# Side-chain swaps in a nanobody designed against a hydrogenase expression/formation protein

The target is a hydrogenase expression/formation protein from Gammaproteobacteria, or possibly one domain of it: MPSPLVERLIEELNYPHLSEENFESFIQKEEFSVLFLTEQPKQFPESNDVAVILPELIKAFPKLTPAVVSTDYERELRGRYNFRAYPALVFLKQGKYLGDITKVRNWDEYMSMISDLLSKEPTCDPGIGTPVVFNPGPASCGH

The starting binder is a nanobody of 112 residues: EVQLVESGGGLVQAGGSLRLSCVASGIRKHQHMDAWYRQPPGNERDWVATIQYKFLWIADSVKGRFTVSRDNAKNTLYLQMNSLEPEDTATYYCWDKHWSIWGQGTLVTVSS

This is the structural model for those sequences.
């Protein structure tokens, strides 16, 4: 079962809960988004640590639209964004990769890291396993 | 390796108060995230409270009755528990995210 703290984000704060069905439409629609990947909460108390601070991070950086990734979809996104540890916050600009913050950080670290990430130009997703595309376009990203 | 040692548990009557302490062998800073969890008999470990920087988070089940604080000079995390109820009976653990380590736990028993 997800922890009450992660459930609060979805149920009480109305954060989008992303699965295969709605993930792509969400990330393409939002100018800036941050995806929260939690692992199994019983095995990663650090996910509770991020769950309590994430709303404060959104207050500090109101351009970000947060979302919680469904636990059964997390492995797909771990491959796509190639982050090395849980919990993870993956930052996107208009569906393209800005970077990630894994593990729990101190408050001053979050302030500097997120400010830096939001100032960068996005890149293609760092993971591999993209199917063959027949019409990739001129500066396209592979998935 | 850093060790965390909880103390202050014991038997208390309902309505009473206890203050739990968690002493770390490493240095705590106000930017560190520290937490209290509790495990009621026969149940899973539940989150109680977290402190980082100037922010405090308290579980709804104990809000208004419990507070968390720390004294970085003494390397100690505290949990002040007031208006204790029998459902607060549990082994209380501190969690320190900086070292990713649990304490050994201190038992709190609240009798009616």
């Amino acid at each position: 079962m997800p922890s009450p703290l992660v459930e609060r984000l979805i149920e009480e704060l109305n954060y989008p809960h992303l699965s295969e069905e709605n993930f792509e439409s969400f990330i393409q629609k939002e100018e800036f988004s941050v995806l929260f990947l939690t692992e199994q909460p019983k095995q990663f108390p650090e996910s509770n640590d991020v769950a309590v601070i994430l709303p404060e991070l959104i207050k500090a950086f109101p351009k970000l639209t947060p979302a919680v990734v469904s636990t059964d979809y997390e492995r797909e996104l771990r491959g796509r964004y190639n982050f090395r540890a849980y919990p993870a916050l993956v930052f996107l600009k208009q569906g393209k990769y800005l970077g990630d913050i894994t593990k729990v950080r101190n408050w001053d670290e979050y302030m500097s890291m997120i400010s830096d990430l939001l100032s960068k130009e996005p890149t293609c997703d760092p993971g591999i396993g993209t199917p063959v595309v027949f019409n990739p376009g001129p500066a396209s990203c592979g998935h | 390796e850093v060790q965390l040692v909880e103390s202050g548990g014991g038997l208390v009557q309902a309505g009473g108060s206890l203050r739990l302490s968690c002493v770390a062998s490493g240095i705590r800073k106000h930017q560190h995230m520290d937490a209290w969890y509790r495990q009621p008999p026969g149940n899973e470990r539940d989150w109680v409270a977290t402190i980082q920087y100037k922010f405090l988070w308290i579980a709804d089940s104990v809000k208004g009755r419990f507070t968390v604080s720390r004294d970085n000079a003494k390397n100690t995390l505290y949990l002040q528990m007031n208006s204790l109820e029998p459902e607060d009976t549990a082994t209380y653990y501190c969690w320190d995210k900086h070292w990713s380590i649990w304490g050994q736990g201190t038992l709190v028993t609240v009798s009616s």

Residues are numbered sequentially along each chain, without an antibody numbering scheme. All structures and changes in binding described here are predicted, and none is measured.

The site on the target is largely helical. It combines hydrophobic side chains (Leu5, Pro45, Val52 and Ile53) with acidic ones (Glu12, Glu46, Asp49 and Glu56), and extends to a segment running from Val104 to Tyr110. In the starting model, the binder's CDR2 loop meets target Val52, Ile53, Glu56 and Trp107. Met33 of CDR1 rests on target Asp49 and Ile53, while Trp95 of CDR3 lies against target Pro45 and Glu46. Each trial alters the best design so far, called the baseline, and is compared with it.

## Trial 1: T50S and W57Y

With T50S and W57Y, both in CDR2, the nanobody is expected to be a much weaker binder. In the baseline, both positions touch target Val52, and binder Trp57 also hydrogen-bonds to its backbone and covers target Ile53. The variant cannot be placed reliably, so its contacts are unknown. Each swap removes nonpolar surface from a hydrophobic patch, but their effects cannot be separated.

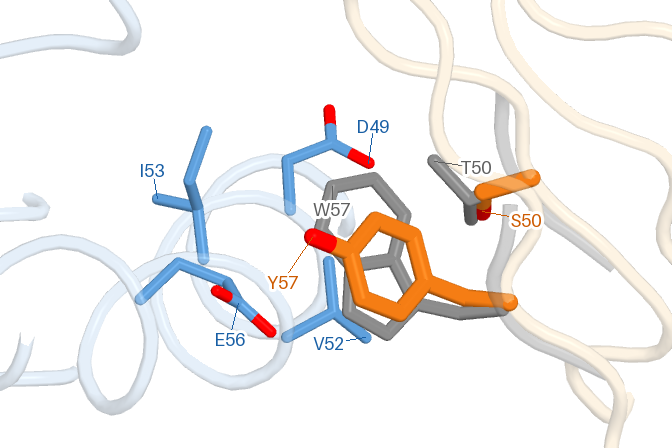
W57Y and T50S are overlaid on the baseline pose near target Val52 and Ile53, with old side chains gray, new ones orange and target residues blue. Dashes in these pictures mark polar contacts in a single prediction; the text follows the consensus of the predictions, so the two can differ.

## Trial 2: M33Y and W57F

Pairing M33Y in CDR1 with W57F is also expected to give a much weaker binder, and no dependable model of the complex emerges. A rigid tyrosine may fit poorly where the flexible methionine lies on target Asp49 and Ile53. Phenylalanine, meanwhile, lacks the ring NH that lets tryptophan bond to the backbone of target Val52. Either swap could be responsible.

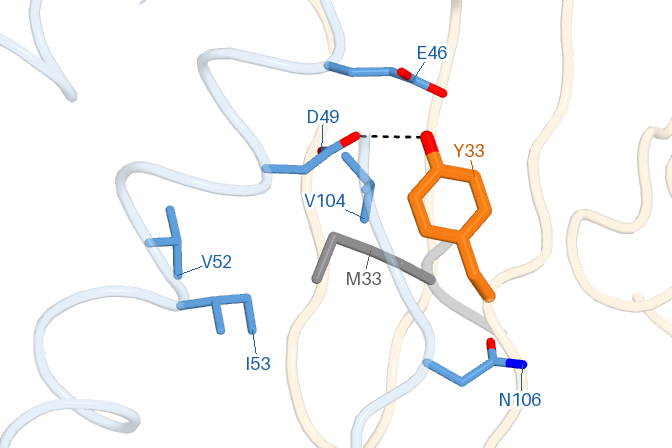
M33Y is shown among target residues including Asp49, Ile53 and Val104.

## Trial 3: S100K

The single CDR3 swap S100K is expected to make a stronger binder. Serine only grazes target Glu46, whereas lysine lies along it and forms a salt bridge. The added reach and complementary charge appear to outweigh any repulsion from nearby target Lys103. S100K enters the baseline.

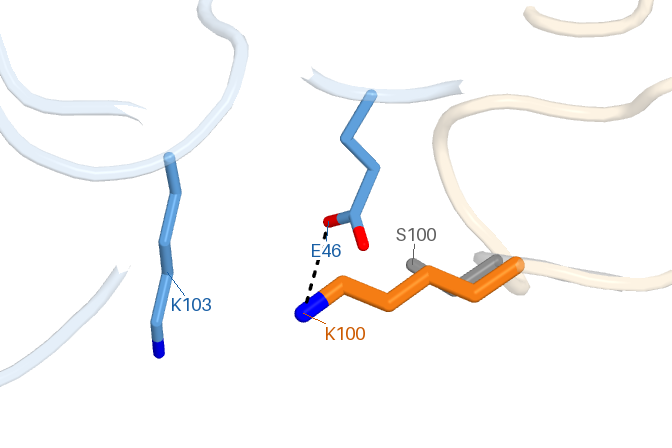
S100K is shown with target Glu46 and Lys103.

## Trial 4: H30G and K97S

A much weaker binder is expected when H30G in CDR1 accompanies K97S in CDR3. In the baseline, binder His30 has no stable contact with the target, and binder Lys97 hydrogen-bonds to target Asn106. The variant's placement is too uncertain to interpret. Glycine may loosen CDR1, or the lysine may be missed in this setting.

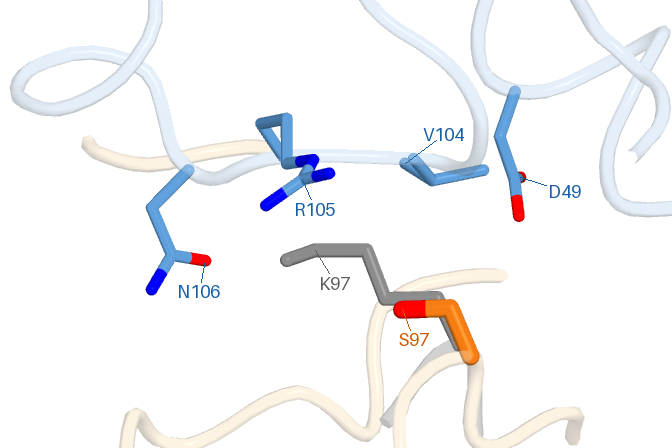
K97S is overlaid on the baseline pose beside target Asp49, Val104, Arg105 and Asn106.

## Trial 5: F55Y and W57R

The CDR2 variant carrying F55Y and W57R is expected to be a far weaker binder. Baseline Phe55 lies against target Glu56 and Trp107, and baseline Trp57 covers target Val52 and Ile53. The new side chains add a hydroxyl and a charge over this largely nonpolar surface. That may be costly, although no trustworthy pose is available to show it.

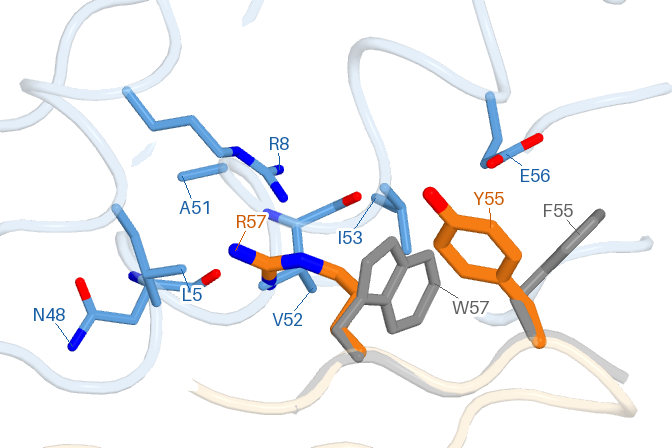
F55Y and W57R are superimposed on the baseline pose near target Val52, Ile53 and Glu56.

## Trial 6: F55V

On its own, F55V is expected to produce a weaker binder. The nanobody adopts a different pose, in which position 55 leaves target Glu56 and Trp107 for target Pro16, Phe26 and Glu30. The shift suggests that a short, branched valine cannot supply the packing that helps hold CDR2 at the original site.

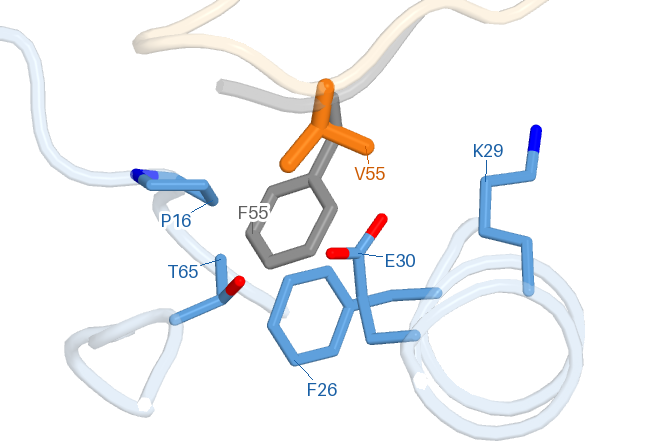
F55V is shown near target Pro16, Phe26 and Glu30, with the earlier binder laid onto the new pose.

## Trial 7: Q52F and K97S

Combining Q52F in CDR2 with K97S is expected to give a much stronger binder. In the current baseline, Gln52 touches target Ile53 and hydrogen-bonds to the backbone of target Asp49. Phenylalanine gives up that bond, stays on Ile53 and reaches target Asn106, Trp107 and Tyr110, surroundings well suited to an aromatic ring. At position 97, the lysine's bond to target Asn106 gives way to a serine that bonds to target Asp49 and touches target Val104.

Elsewhere, binder Met33 gains contact with target Ile53 and Val104, while binder Trp57 loses its bond to the target backbone. The new aromatic packing is a plausible source of the gain, but neither swap is tested alone. K97S also appears in trial 4, so a poor result for a pair need not rule out its members. Both swaps join S100K in the baseline.

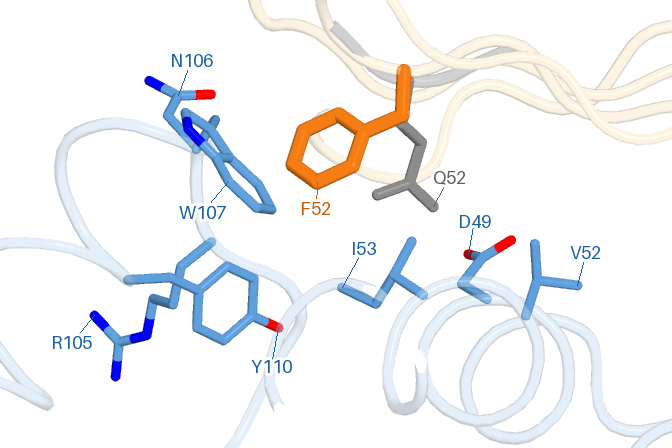
Q52F is shown among target residues including Ile53, Asn106, Trp107 and Tyr110.

## Trial 8: H32S

After H32S in CDR1, the design is expected to bind about as well as before. The histidine only brushes target Asn106, and serine makes no lasting contact, as befits a peripheral position. Binder Trp57 also loses contact with target Glu56, at no evident cost. The swap is not retained.

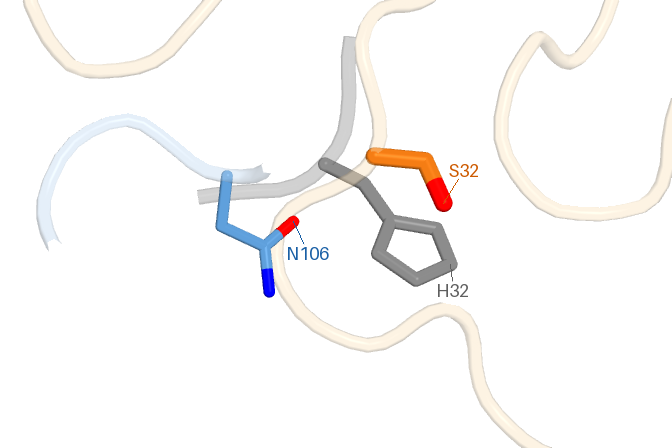
H32S is shown beside target Asn106.

## Trial 9: M33L and H98K

M33L together with the CDR3 swap H98K leaves predicted binding essentially unchanged. Leucine reproduces the methionine's packing against target Asp49, Ile53 and Val104. Binder Lys98 drops the histidine's hydrogen bond to target Asn106, and binder Ser97 loses its bond to target Asp49. Either these bonds contribute little or the leucine offsets their loss. The baseline stands.

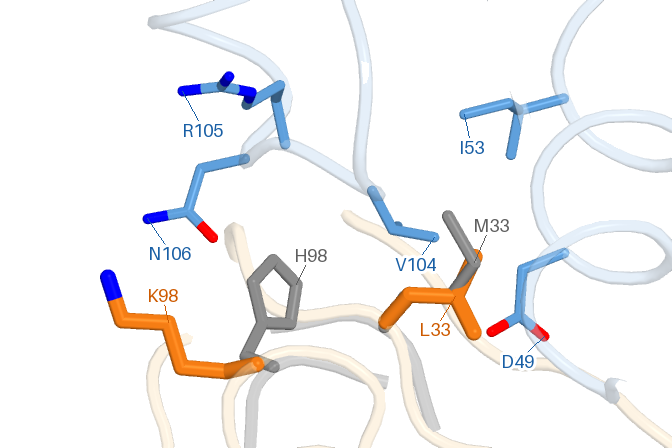
M33L and H98K are shown with target Asp49, Ile53, Val104 and Asn106.

## Trial 10: W57L

The W57L variant is expected to be a weaker binder. Tryptophan spans target Val52, Ile53 and Glu56, while leucine keeps only Val52 of these and touches target Arg8. Binder Met33 also parts from target Val104, and the bond between binder Ser97 and target Asp49 disappears. A broad, flat ring seems to cover this helix better than a smaller aliphatic group.

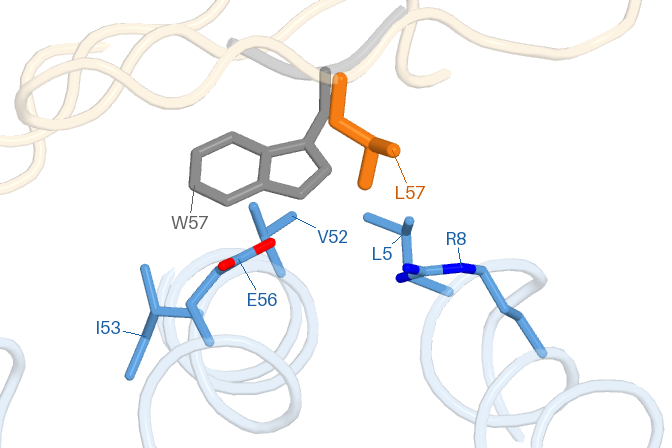
W57L is shown with target Arg8, Val52, Ile53 and Glu56.

## Trial 11: F55V and H98K

When F55V and H98K are made together, a much weaker binder is expected. Binder Val55 still touches target Glu56 but no longer reaches target Trp107, and binder Lys98 again lacks the bond to target Asn106. Binder Phe52 loses target Asn106 and Tyr110. New contacts, from binder Met33 to target Val52 and from binder Trp57 to target Leu5 and Arg8, do not compensate. Trials 6 and 9 point to valine as the likelier cause, though H98K may add to the loss.

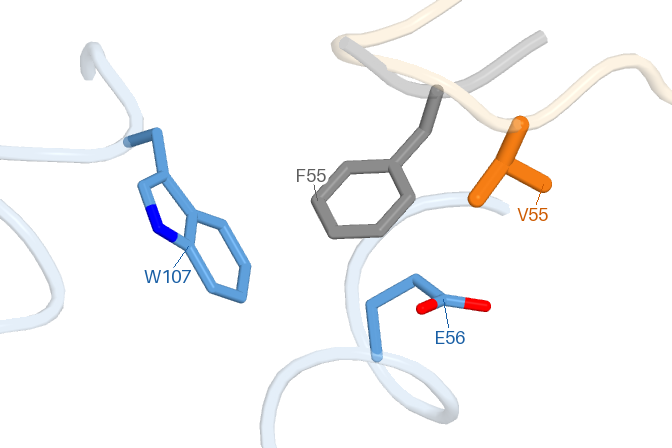
F55V is shown with target Glu56 and Trp107.

## Trial 12: W95V

W95V, alone in CDR3, is expected to yield a far weaker binder. The tryptophan lies against target Pro45 and Glu46 and donates a hydrogen bond to target Asp49. Valine has neither the broad surface nor a side-chain donor, and the variant finds no convincing position on the target. Binder Trp95 therefore appears to be an anchor.

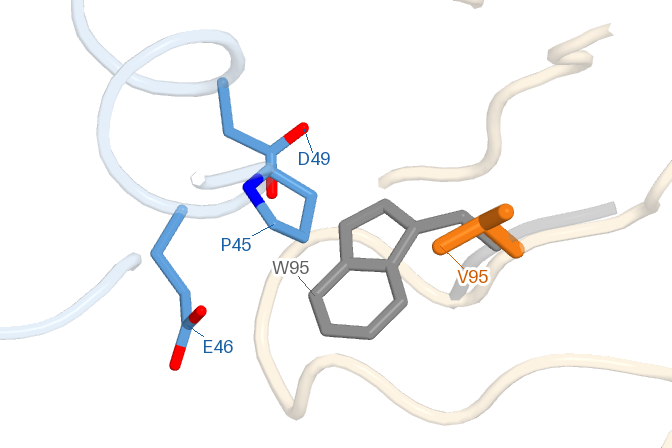
W95V is overlaid on the baseline pose at target Pro45, Glu46 and Asp49.

## Trial 13: M33L and D34M

The adjacent CDR1 swaps M33L and D34M are expected to make a stronger binder. The contacts do not explain why. Binder Leu33 keeps target Asp49 and Val104 but loses Ile53, binder Ser97 loses its bond to target Asp49, and position 34 has no steady contact before or after.

Since M33L brings no net gain alongside H98K, D34M may matter here, perhaps by improving the nanobody's own packing or by removing negative charge from a binder that faces an acidic site. Neither idea is tested. Both swaps are carried into the baseline.

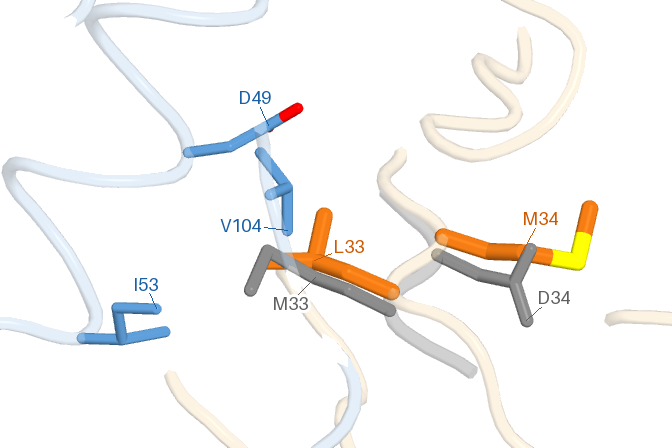
M33L and D34M are shown with target Asp49, Ile53 and Val104.

## Trial 14: F55Q

With F55Q, the nanobody is expected to be a much weaker binder. Glutamine keeps none of the phenylalanine's packing against target Glu56 and Trp107, and binder Phe52 loses target Tyr110, as it does in trial 11. The return of the bond from binder Ser97 to target Asp49 does not make up for this. A sufficiently long hydrophobic side chain at position 55 may both cover Trp107 and help to seat Phe52.

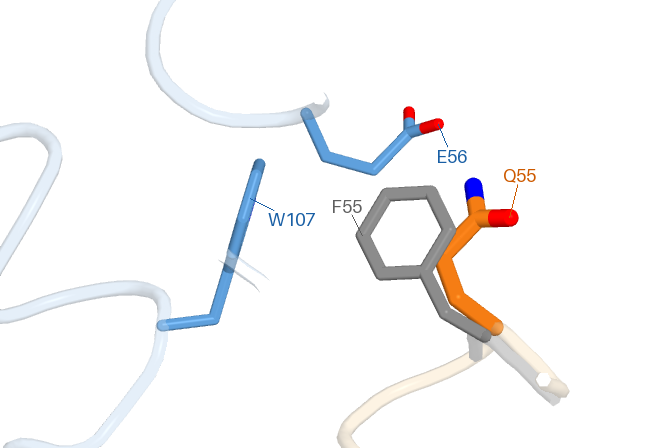
F55Q is shown beside target Glu56 and Trp107.

## Trial 15: L33H

A weaker binder is expected from L33H. Histidine retains the leucine's contacts with target Asp49 and Val104 and adds target Ile53, while binder Gln31 gains target Asn106. Lost contacts thus cannot account for the result. Burying a polar ring between valine and isoleucine may cost more than the extra packing returns.

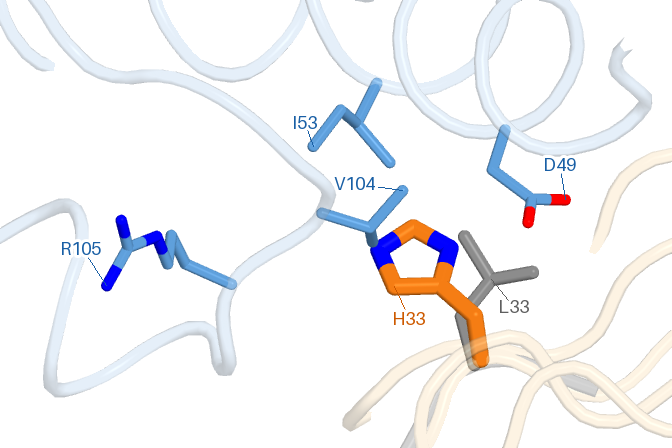
L33H is shown with target Asp49, Ile53, Val104 and Arg105.

## Trial 16: F55L and W57F

The design with F55L and W57F is expected to bind about as strongly as the baseline. Leucine preserves the contacts with target Glu56 and Trp107, and phenylalanine those with target Val52, Ile53 and Glu56, although binder Tyr37 loses its hydrogen bond to target Asn48. In this pairing at least, position 55 does not need a ring, and position 57 accepts a smaller one. This casts suspicion on M33Y in trial 2, with the caveat that Trp57 makes a hydrogen bond in that earlier baseline. Neither swap is kept.

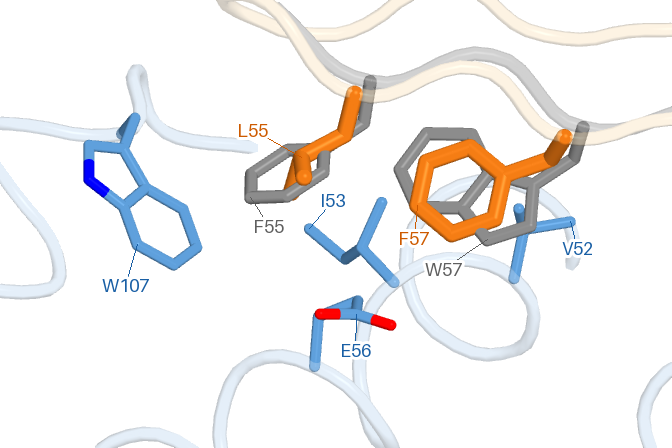
F55L and W57F are shown with target Val52, Ile53, Glu56 and Trp107.

## The resulting design

The best design overall comes from trial 13. It carries M33L, D34M, Q52F, K97S and S100K, its interface is modelled with confidence, and it is expected to be a much stronger binder than the starting nanobody.

Its sequence is: EVQLVESGGGLVQAGGSLRLSCVASGIRKHQHLMAWYRQPPGNERDWVATIFYKFLWIADSVKGRFTVSRDNAKNTLYLQMNSLEPEDTATYYCWDSHWKIWGQGTLVTVSS

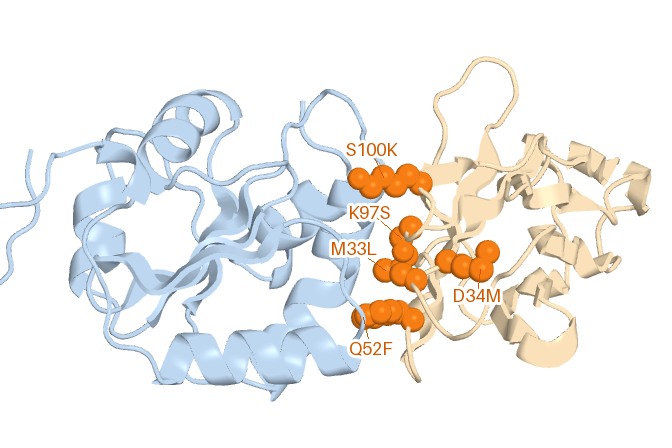
The final complex is shown with the target pale blue, the binder pale orange and the side chains that differ from the start as orange spheres.

## What this target wants from a binder

The predictions favor a hydrophobic CDR2 face over target Val52, Ile53, Trp107 and Tyr110. Phenylalanine suits binder position 52, in company with a small serine at 97. Position 55 calls for a nonpolar side chain long enough to reach target Trp107, and position 57 for an aromatic ring. Phenylalanine with tryptophan, or leucine with phenylalanine, fills these two roles about equally well.

In CDR3, the predictions favor tryptophan at 95, against target Pro45, Glu46 and Asp49, and lysine at 100, which still lies against Glu46 in the final model although the salt bridge is no longer evident. In CDR1 they favor methionine or leucine at 33, with the best result from Leu33 paired with Met34.

The swaps to avoid are those that shrink binder Trp95 to valine, put valine or glutamine at 55, remove the ring at 57, or place a polar ring at 33. Added contacts alone are a poor guide, and several hydrogen bonds are lost while predicted binding holds or improves. At this site, the models most consistently favor well-fitted nonpolar packing.